User: The target is MPN domain-containing protein.

Target sequence: MTYACSAATIGRLSEDIFAHARACHPQECCGLVILTPDDCQYRPCINTSPEPHRHFLITPEDYLSASAAGTIIALVHSHPDGPPELSPADKAAMRHSACSWWLVCGDSIYRFGDENELT

Starting binder sequence: QSAAEIVDELIGEVGPELKRRLLELKRAIEEGNEDDFRYAAIAIMEADFEMEGSIQRIKQALRQ

The predicted pose of the binder on its target:
């Protein structure tokens, strides 16, 4: 259970995430949600995957910048044309990521990994 | 067997994209950088989820 985000903050996070997904379309967007002492923030990242329409890759530099600014609580990416499901690759990576994974698909954000956050 | 030796074995078995990611993982091991390890492992499994067993084997070796 993370003490964190007001309803207004969650709404602003969602707006930022959707705006980023739209800006990256038809490529996958990716980014990180961090918790600071006062608030939650969405940090958009540059997708450096060699196949950005079907995959995402966050750089080590973007991970370091986010972790220096706060606690990473979620990894965000989008499926511009895919289903609202984590792929087998996403699932394997999430098990080792120490954070929740949020997936933008259509007009919704799907959140995964609650049990990983409890440990 | 050391974690770095396991990575070297895997590098001989994979194509160039995974090799690059495994070299990043090896550097993280050598530097003792847990965050870099985690982020390289994520990238490896996004490229080929069947590598998860290999990542677990490497993590077990690091606990030694």
């Amino acid at each position: 259970m993370t003490y964190a985000c007001s309803a207004a903050t969650i709404g602003r996070l969602s707006e930022d995430i959707f705006a980023h997904a739209r800006a990256c379309h038809p490529q996958e967007c990716c980014g990180l949600v961090i918790l600071t002492p006062d608030d939650c923030q969405y940090r958009p990242c540059i997708n450096t995957s060699p196949e950005p329409h079907r995959h995402f890759l966050i750089t080590p530099e973007d991970y370091l910048s986010a972790s220096a600014a706060g606690t990473i609580i979620a990894l965000v990416h989008s499926h511009p044309d895919g289903p609202p499901e984590l792929s087998p690759a996403d699932k394997a990576a999430m098990r080792h990521s120490a954070c929740s994974w949020w997936l933008v698909c259509g007009d919704s954000i799907y959140r995964f990994g609650d049990e990983n956050e409890l440990t | 067997q050391s974690a770095a030796e396991i990575v070297d074995e895997l590098i001989g078995e994979v194509g160039p994209e995974l090799k690059r990611r495994l070299l990043e993982l090896k550097r993280a091991i050598e530097e003792g950088n847990e965050d870099d390890f985690r982020y390289a492992a994520i990238a490896i499994m996004e490229a080929d989820f069947e590598m998860e067993g290999s990542i677990q084997r490497i993590k077990q070796a690091l606990r030694q």

Advisor: Every structure and binding effect here is inferred by computation rather than observed.

User: Would Y39W/E52V in the binder help or hurt the interaction with the target?

Advisor: It is predicted to hurt badly. Binder Y39 rests against target Y63, while binder E52 touches the target's A92, forms a salt bridge with R95 and hydrogen-bonds to H96. Valine cannot make those polar bonds, and tryptophan may be too bulky, but the mutant has no reliable pose and neither mutation can be blamed alone.

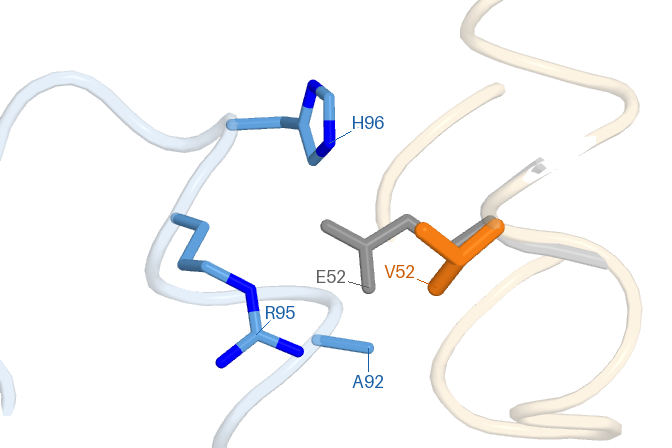
E52V is overlaid on the earlier pose near target A92, R95 and H96, with the old side chain gray, the new one orange and target residues blue. In every panel, a dashed line is a polar contact in that particular model; the text goes by what most predictions agree on, which may be fewer bonds.

User: Classify the effect of E17D/E46V on binding as increased, decreased or unchanged.

Advisor: Greatly decreased, in the prediction. Binder E17 has no steady contact, whereas E46 sits against target F56, A89, D90, A93 and W101. Valine removes a like charge near D90 but may be too short to span that patch. The binding mode becomes uncertain, and E17D could also contribute.

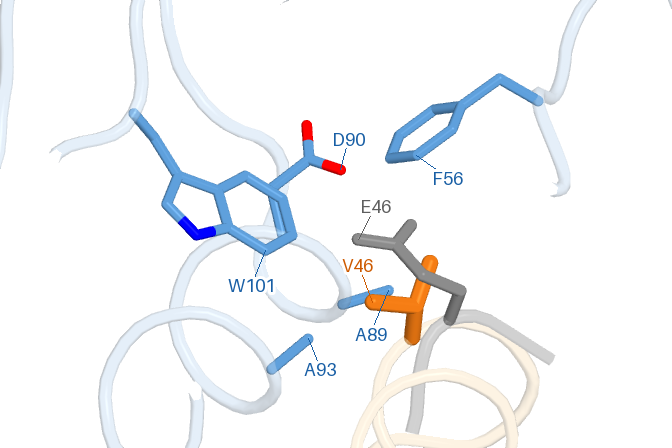
E46V is overlaid on the earlier pose among target F56, A89, D90, A93 and W101.

User: What would you anticipate for binding with Y39L/E52T?

Advisor: A predicted decline. Leucine removes the aromatic ring that meets target Y63, and threonine lacks the reach and charge of the glutamate that engages target R95 and H96. Either loss could matter, and the mutant cannot be placed with confidence.

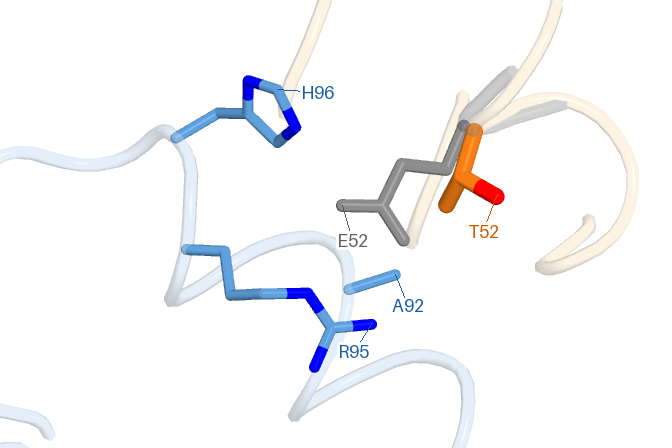
E52T is overlaid on the earlier pose beside target A92, R95 and H96.

User: Would R38N hurt how this binder sticks to the target?

Advisor: Yes, it's predicted to hurt a lot. R38, on the binder's third helix, lies against target S97. Asparagine is neutral and much shorter, so it may not cover that loop, though there is no dependable pose to confirm this.

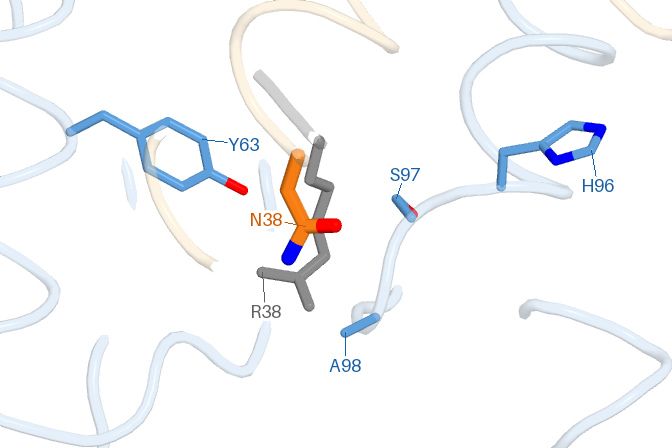
R38N is shown with target Y63, H96, S97 and A98.

User: Is Q56D something I'd regret ordering, binding-wise?

Advisor: No, predicted binding improves, and this mutant replaces the starting design as the incumbent, the best so far. Q56, on the binder's fourth helix, leans on target H96, while the shorter aspartate only grazes it. The contacts don't explain the gain.

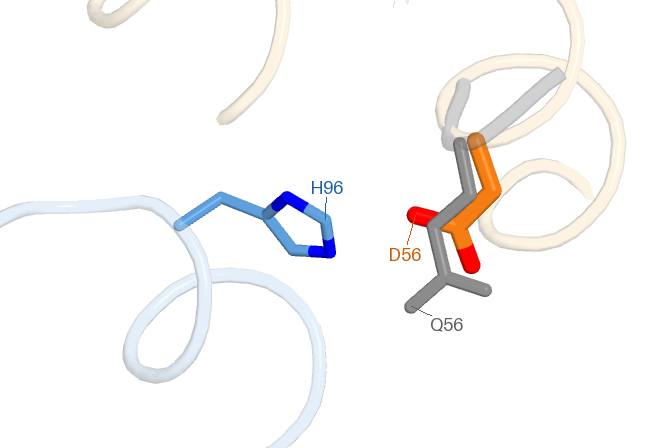
Q56D is shown beside target H96.

User: Is the M45T mutant a stronger binder than the incumbent?

Advisor: No, it is predicted to be far weaker. M45, on the binder's third helix, covers target A92, A93 and H96. With threonine, no clear binding mode emerges. A short, polar, beta-branched side chain probably covers the alanines poorly and suits the helix less well.

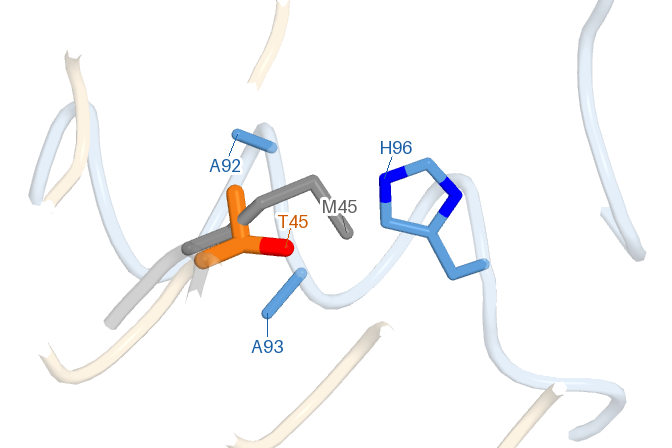
M45T is shown with target A92, A93 and H96.

User: Would M45L help or hurt the interaction?

Advisor: It should help greatly, and it joins Q56D in the incumbent. Leucine keeps the contacts with target A92, A93 and H96, and binder I55 now meets H96 too. Leucine is hydrophobic, comfortable in a helix and less flexible than methionine, which may give a better fit on the same patch.

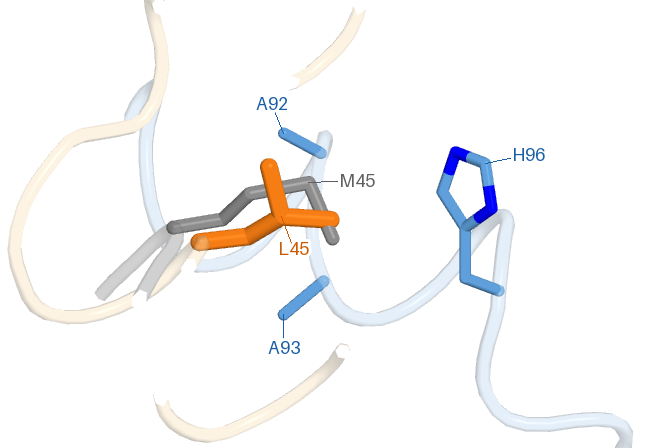
M45L is shown with target A92, A93 and H96.

User: Is binding increased, decreased or unchanged with Y39H?

Advisor: Sharply decreased, as computed. In the incumbent, binder Y39 contacts target Y63 and I72. Histidine's smaller, more polar ring probably suits those hydrophobic neighbors less well, and the mutant's placement is uncertain.

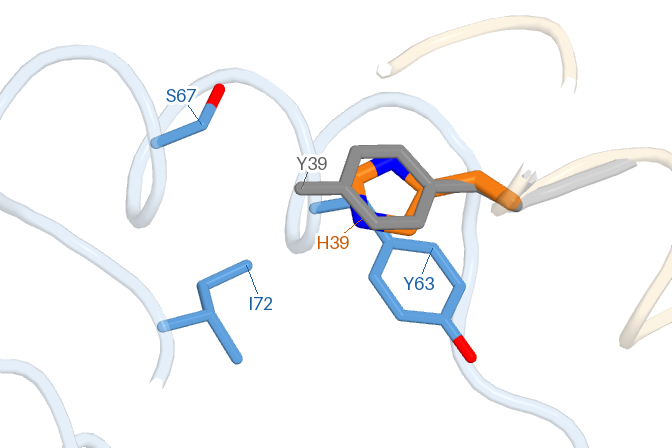
Y39H is overlaid on the earlier pose near target Y63, S67 and I72.

User: What outcome would you anticipate for R38S?

Advisor: A steep decline in predicted binding. Binder R38 lies along target S97 and A98, whereas serine loses both and only brushes target Y63 and H96. Together with R38N, this suggests that the position needs length, positive charge or both.

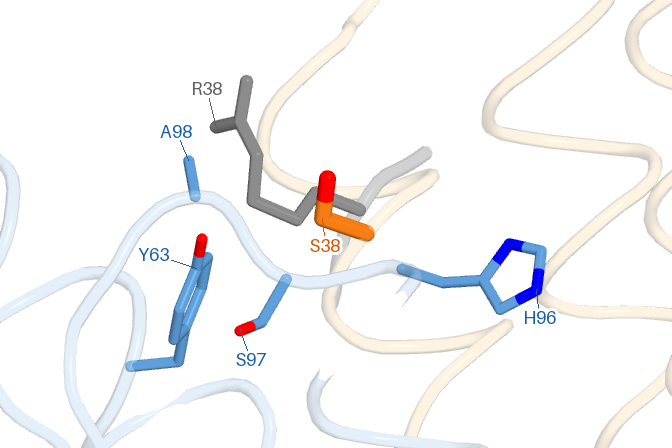
R38S is shown with target Y63, H96, S97 and A98.

User: Would L45F hurt the binder's hold on the target?

Advisor: Yes, it's expected to hurt severely. Leucine fits against target A92, A93 and H96, while phenylalanine yields no trustworthy pose. Those alanines lie on a target helix, which may leave little room for a rigid ring. Being hydrophobic is apparently not enough here.

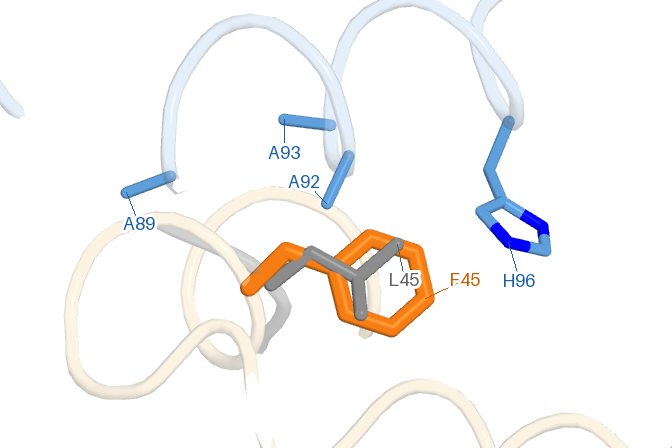
L45F is shown with target A89, A92, A93 and H96.

User: Would I regret ordering D35P/F49P?

Advisor: No, modelled binding improves, and both mutations enter the incumbent. Binder D35 skims target S67, and P35 skims both S67 and Y63. On the fourth helix, binder P49 keeps phenylalanine's contacts with target P88 and A89. Meanwhile, binder Y39 gains a hydrogen bond to the backbone of target I58, plus contacts with T59 and P60. The prolines may stiffen or adjust the binder's helices so that Y39 seats better, but their separate effects are unknown.

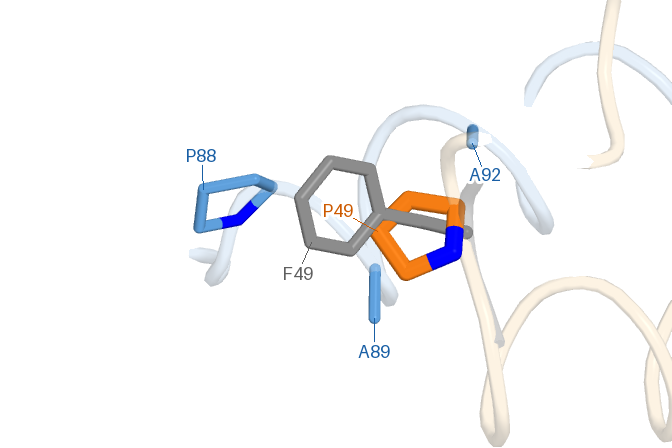
F49P is shown with target P88, A89 and A92.

User: Does the A41N mutant bind more strongly than the incumbent?

Advisor: No, it is computed to be much weaker. A41, on the binder's third helix, hardly reaches target H96, so a lost contact explains little. A larger, polar side chain might crowd the interface or disturb the helix, but the mutant has no reliable pose to show which.

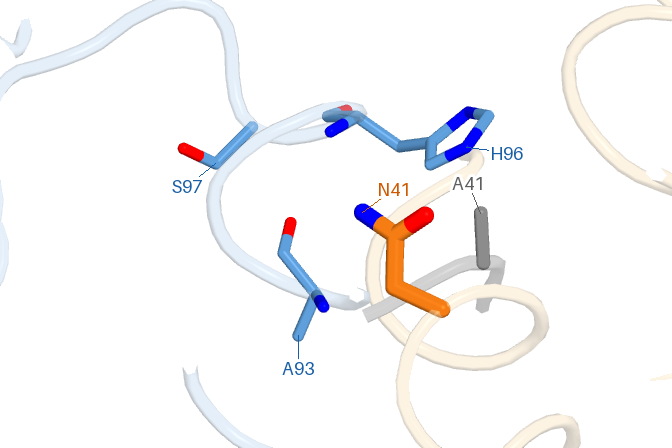
A41N is overlaid on the earlier pose near target A93, H96 and S97.

User: Would Y39E help or hurt?

Advisor: It is predicted to hurt greatly. Binder Y39 now nestles against target I58, T59, P60 and Y63 and donates a hydrogen bond to the I58 backbone, presumably through its hydroxyl. Glutamate lacks the ring and brings charge to a largely nonpolar patch, which may be why no settled binding mode appears.

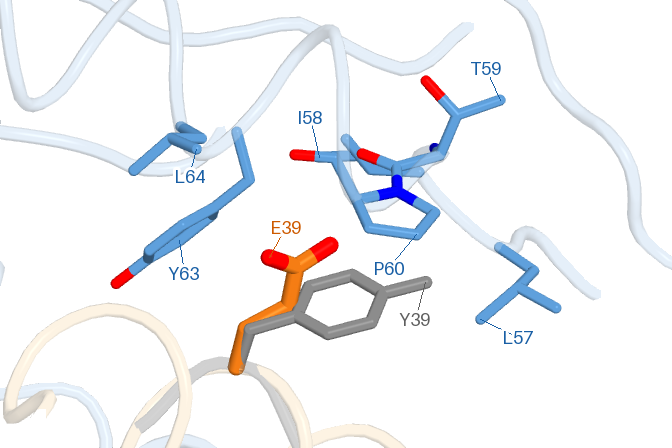
Y39E is overlaid on the earlier pose among target L57, I58, T59, P60, Y63 and L64.

User: Classify binding with D36L as increased, decreased or unchanged.

Advisor: Increased, by prediction, so D36L is carried into the incumbent. On the binder's third helix, D36 scarcely meets target L64, whereas leucine sits against it. Binder R21, on the second helix, also gains contact with target L57. Replacing a charge with a hydrophobic partner for L64 plausibly extends the interface.

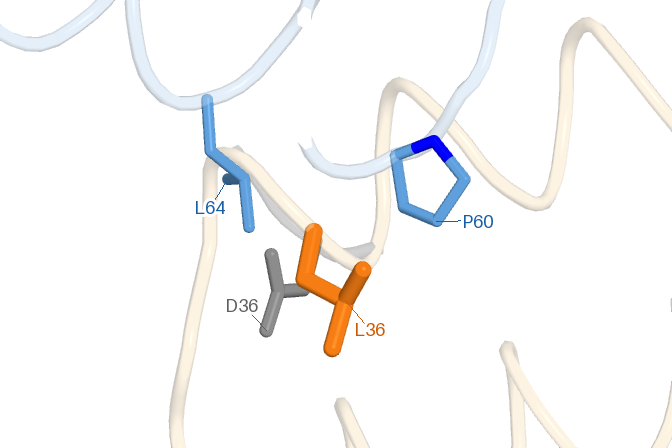
D36L is shown with target P60 and L64.

User: What would you expect from D56S?

Advisor: Essentially no change in predicted binding, so the incumbent keeps D56. Aspartate and serine both make only glancing contact with target H96, which suggests that the negative charge is dispensable.

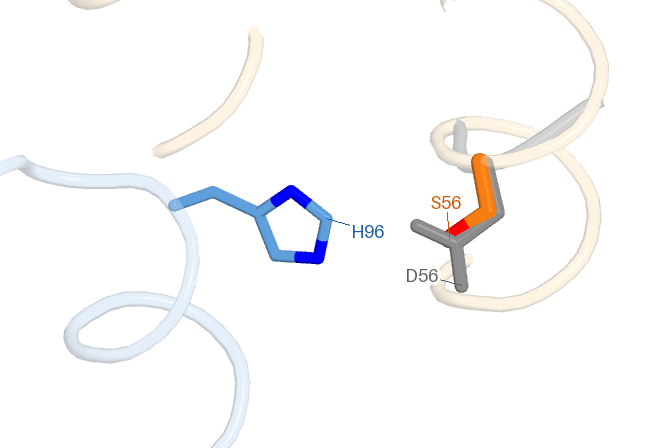
D56S is shown beside target H96.

User: Would D56K hurt how the binder sticks?

Advisor: No, it likely has no real effect in the prediction, and the incumbent stays. Lysine, like aspartate, just grazes target H96. Since even reversing the charge is tolerated, the earlier gain from Q56D is unlikely to come from a specific charge pairing.

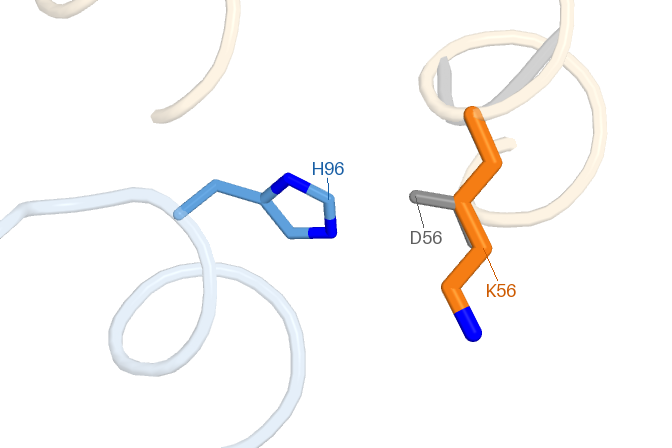
D56K is shown beside target H96.

User: Is R38K something I'd regret ordering?

Advisor: Not really; predicted binding is about the same, and the incumbent keeps R38. Lysine preserves arginine's contacts with target S97 and A98. Both are long and positively charged, unlike asparagine and serine, though these mutants don't separate length from charge.

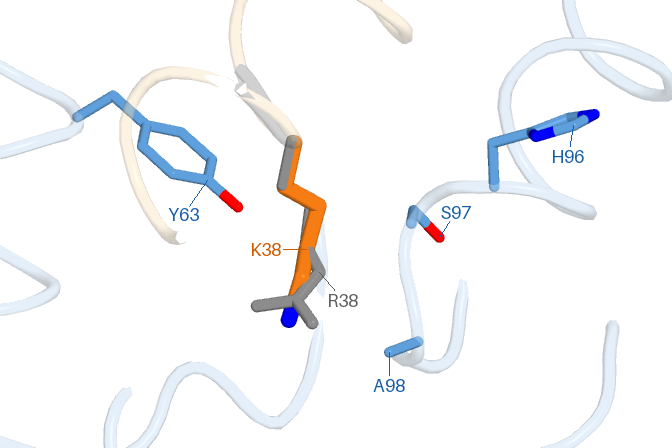
R38K is shown with target Y63, H96, S97 and A98.

User: Which design comes out best overall?

Advisor: The incumbent carrying D35P/D36L/M45L/F49P/Q56D. It is predicted to bind far better than the starting design, with a confidently modelled interface.

Its sequence is: QSAAEIVDELIGEVGPELKRRLLELKRAIEEGNEPLFRYAAIAILEADPEMEGSIDRIKQALRQ

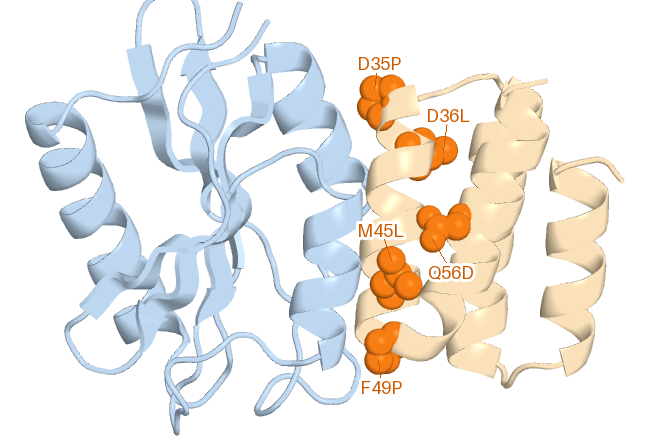
The whole final complex is shown with the target pale blue, the binder pale orange and the side chains that differ from the start as orange spheres.

User: What does this target want from a binder?

Advisor: The predictions favor an interface carried by the binder's third and fourth helices. On the third, they favor a long, positive residue at 38, arginine or lysine, against target S97 and A98. Position 39 suits tyrosine, which contacts target I58, T59, P60 and Y63 and hydrogen-bonds to the I58 backbone. Leucine is preferred at 45, over target A92, A93 and H96, and at 36, against target L64. Binder I42 and E46 both meet target W101, although I42 is never varied and E46 changes only alongside another mutation.

On the fourth helix, the favored design keeps E52 for its salt bridge to target R95, and binder E52, I55 and K59 all engage target H96. Prolines at binder 35 and 49 are favored as a pair, while 56 accepts aspartate, serine or lysine about equally.

The predictions argue against short, neutral residues at binder 38, histidine or glutamate at 39, asparagine at 41, and threonine or phenylalanine at 45. They also disfavor the double mutants that replace Y39 with E52 also changed, and E17D/E46V. Overall, they reward hydrophobic side chains sized to their patch of the target, with the nearby polar bonds left intact.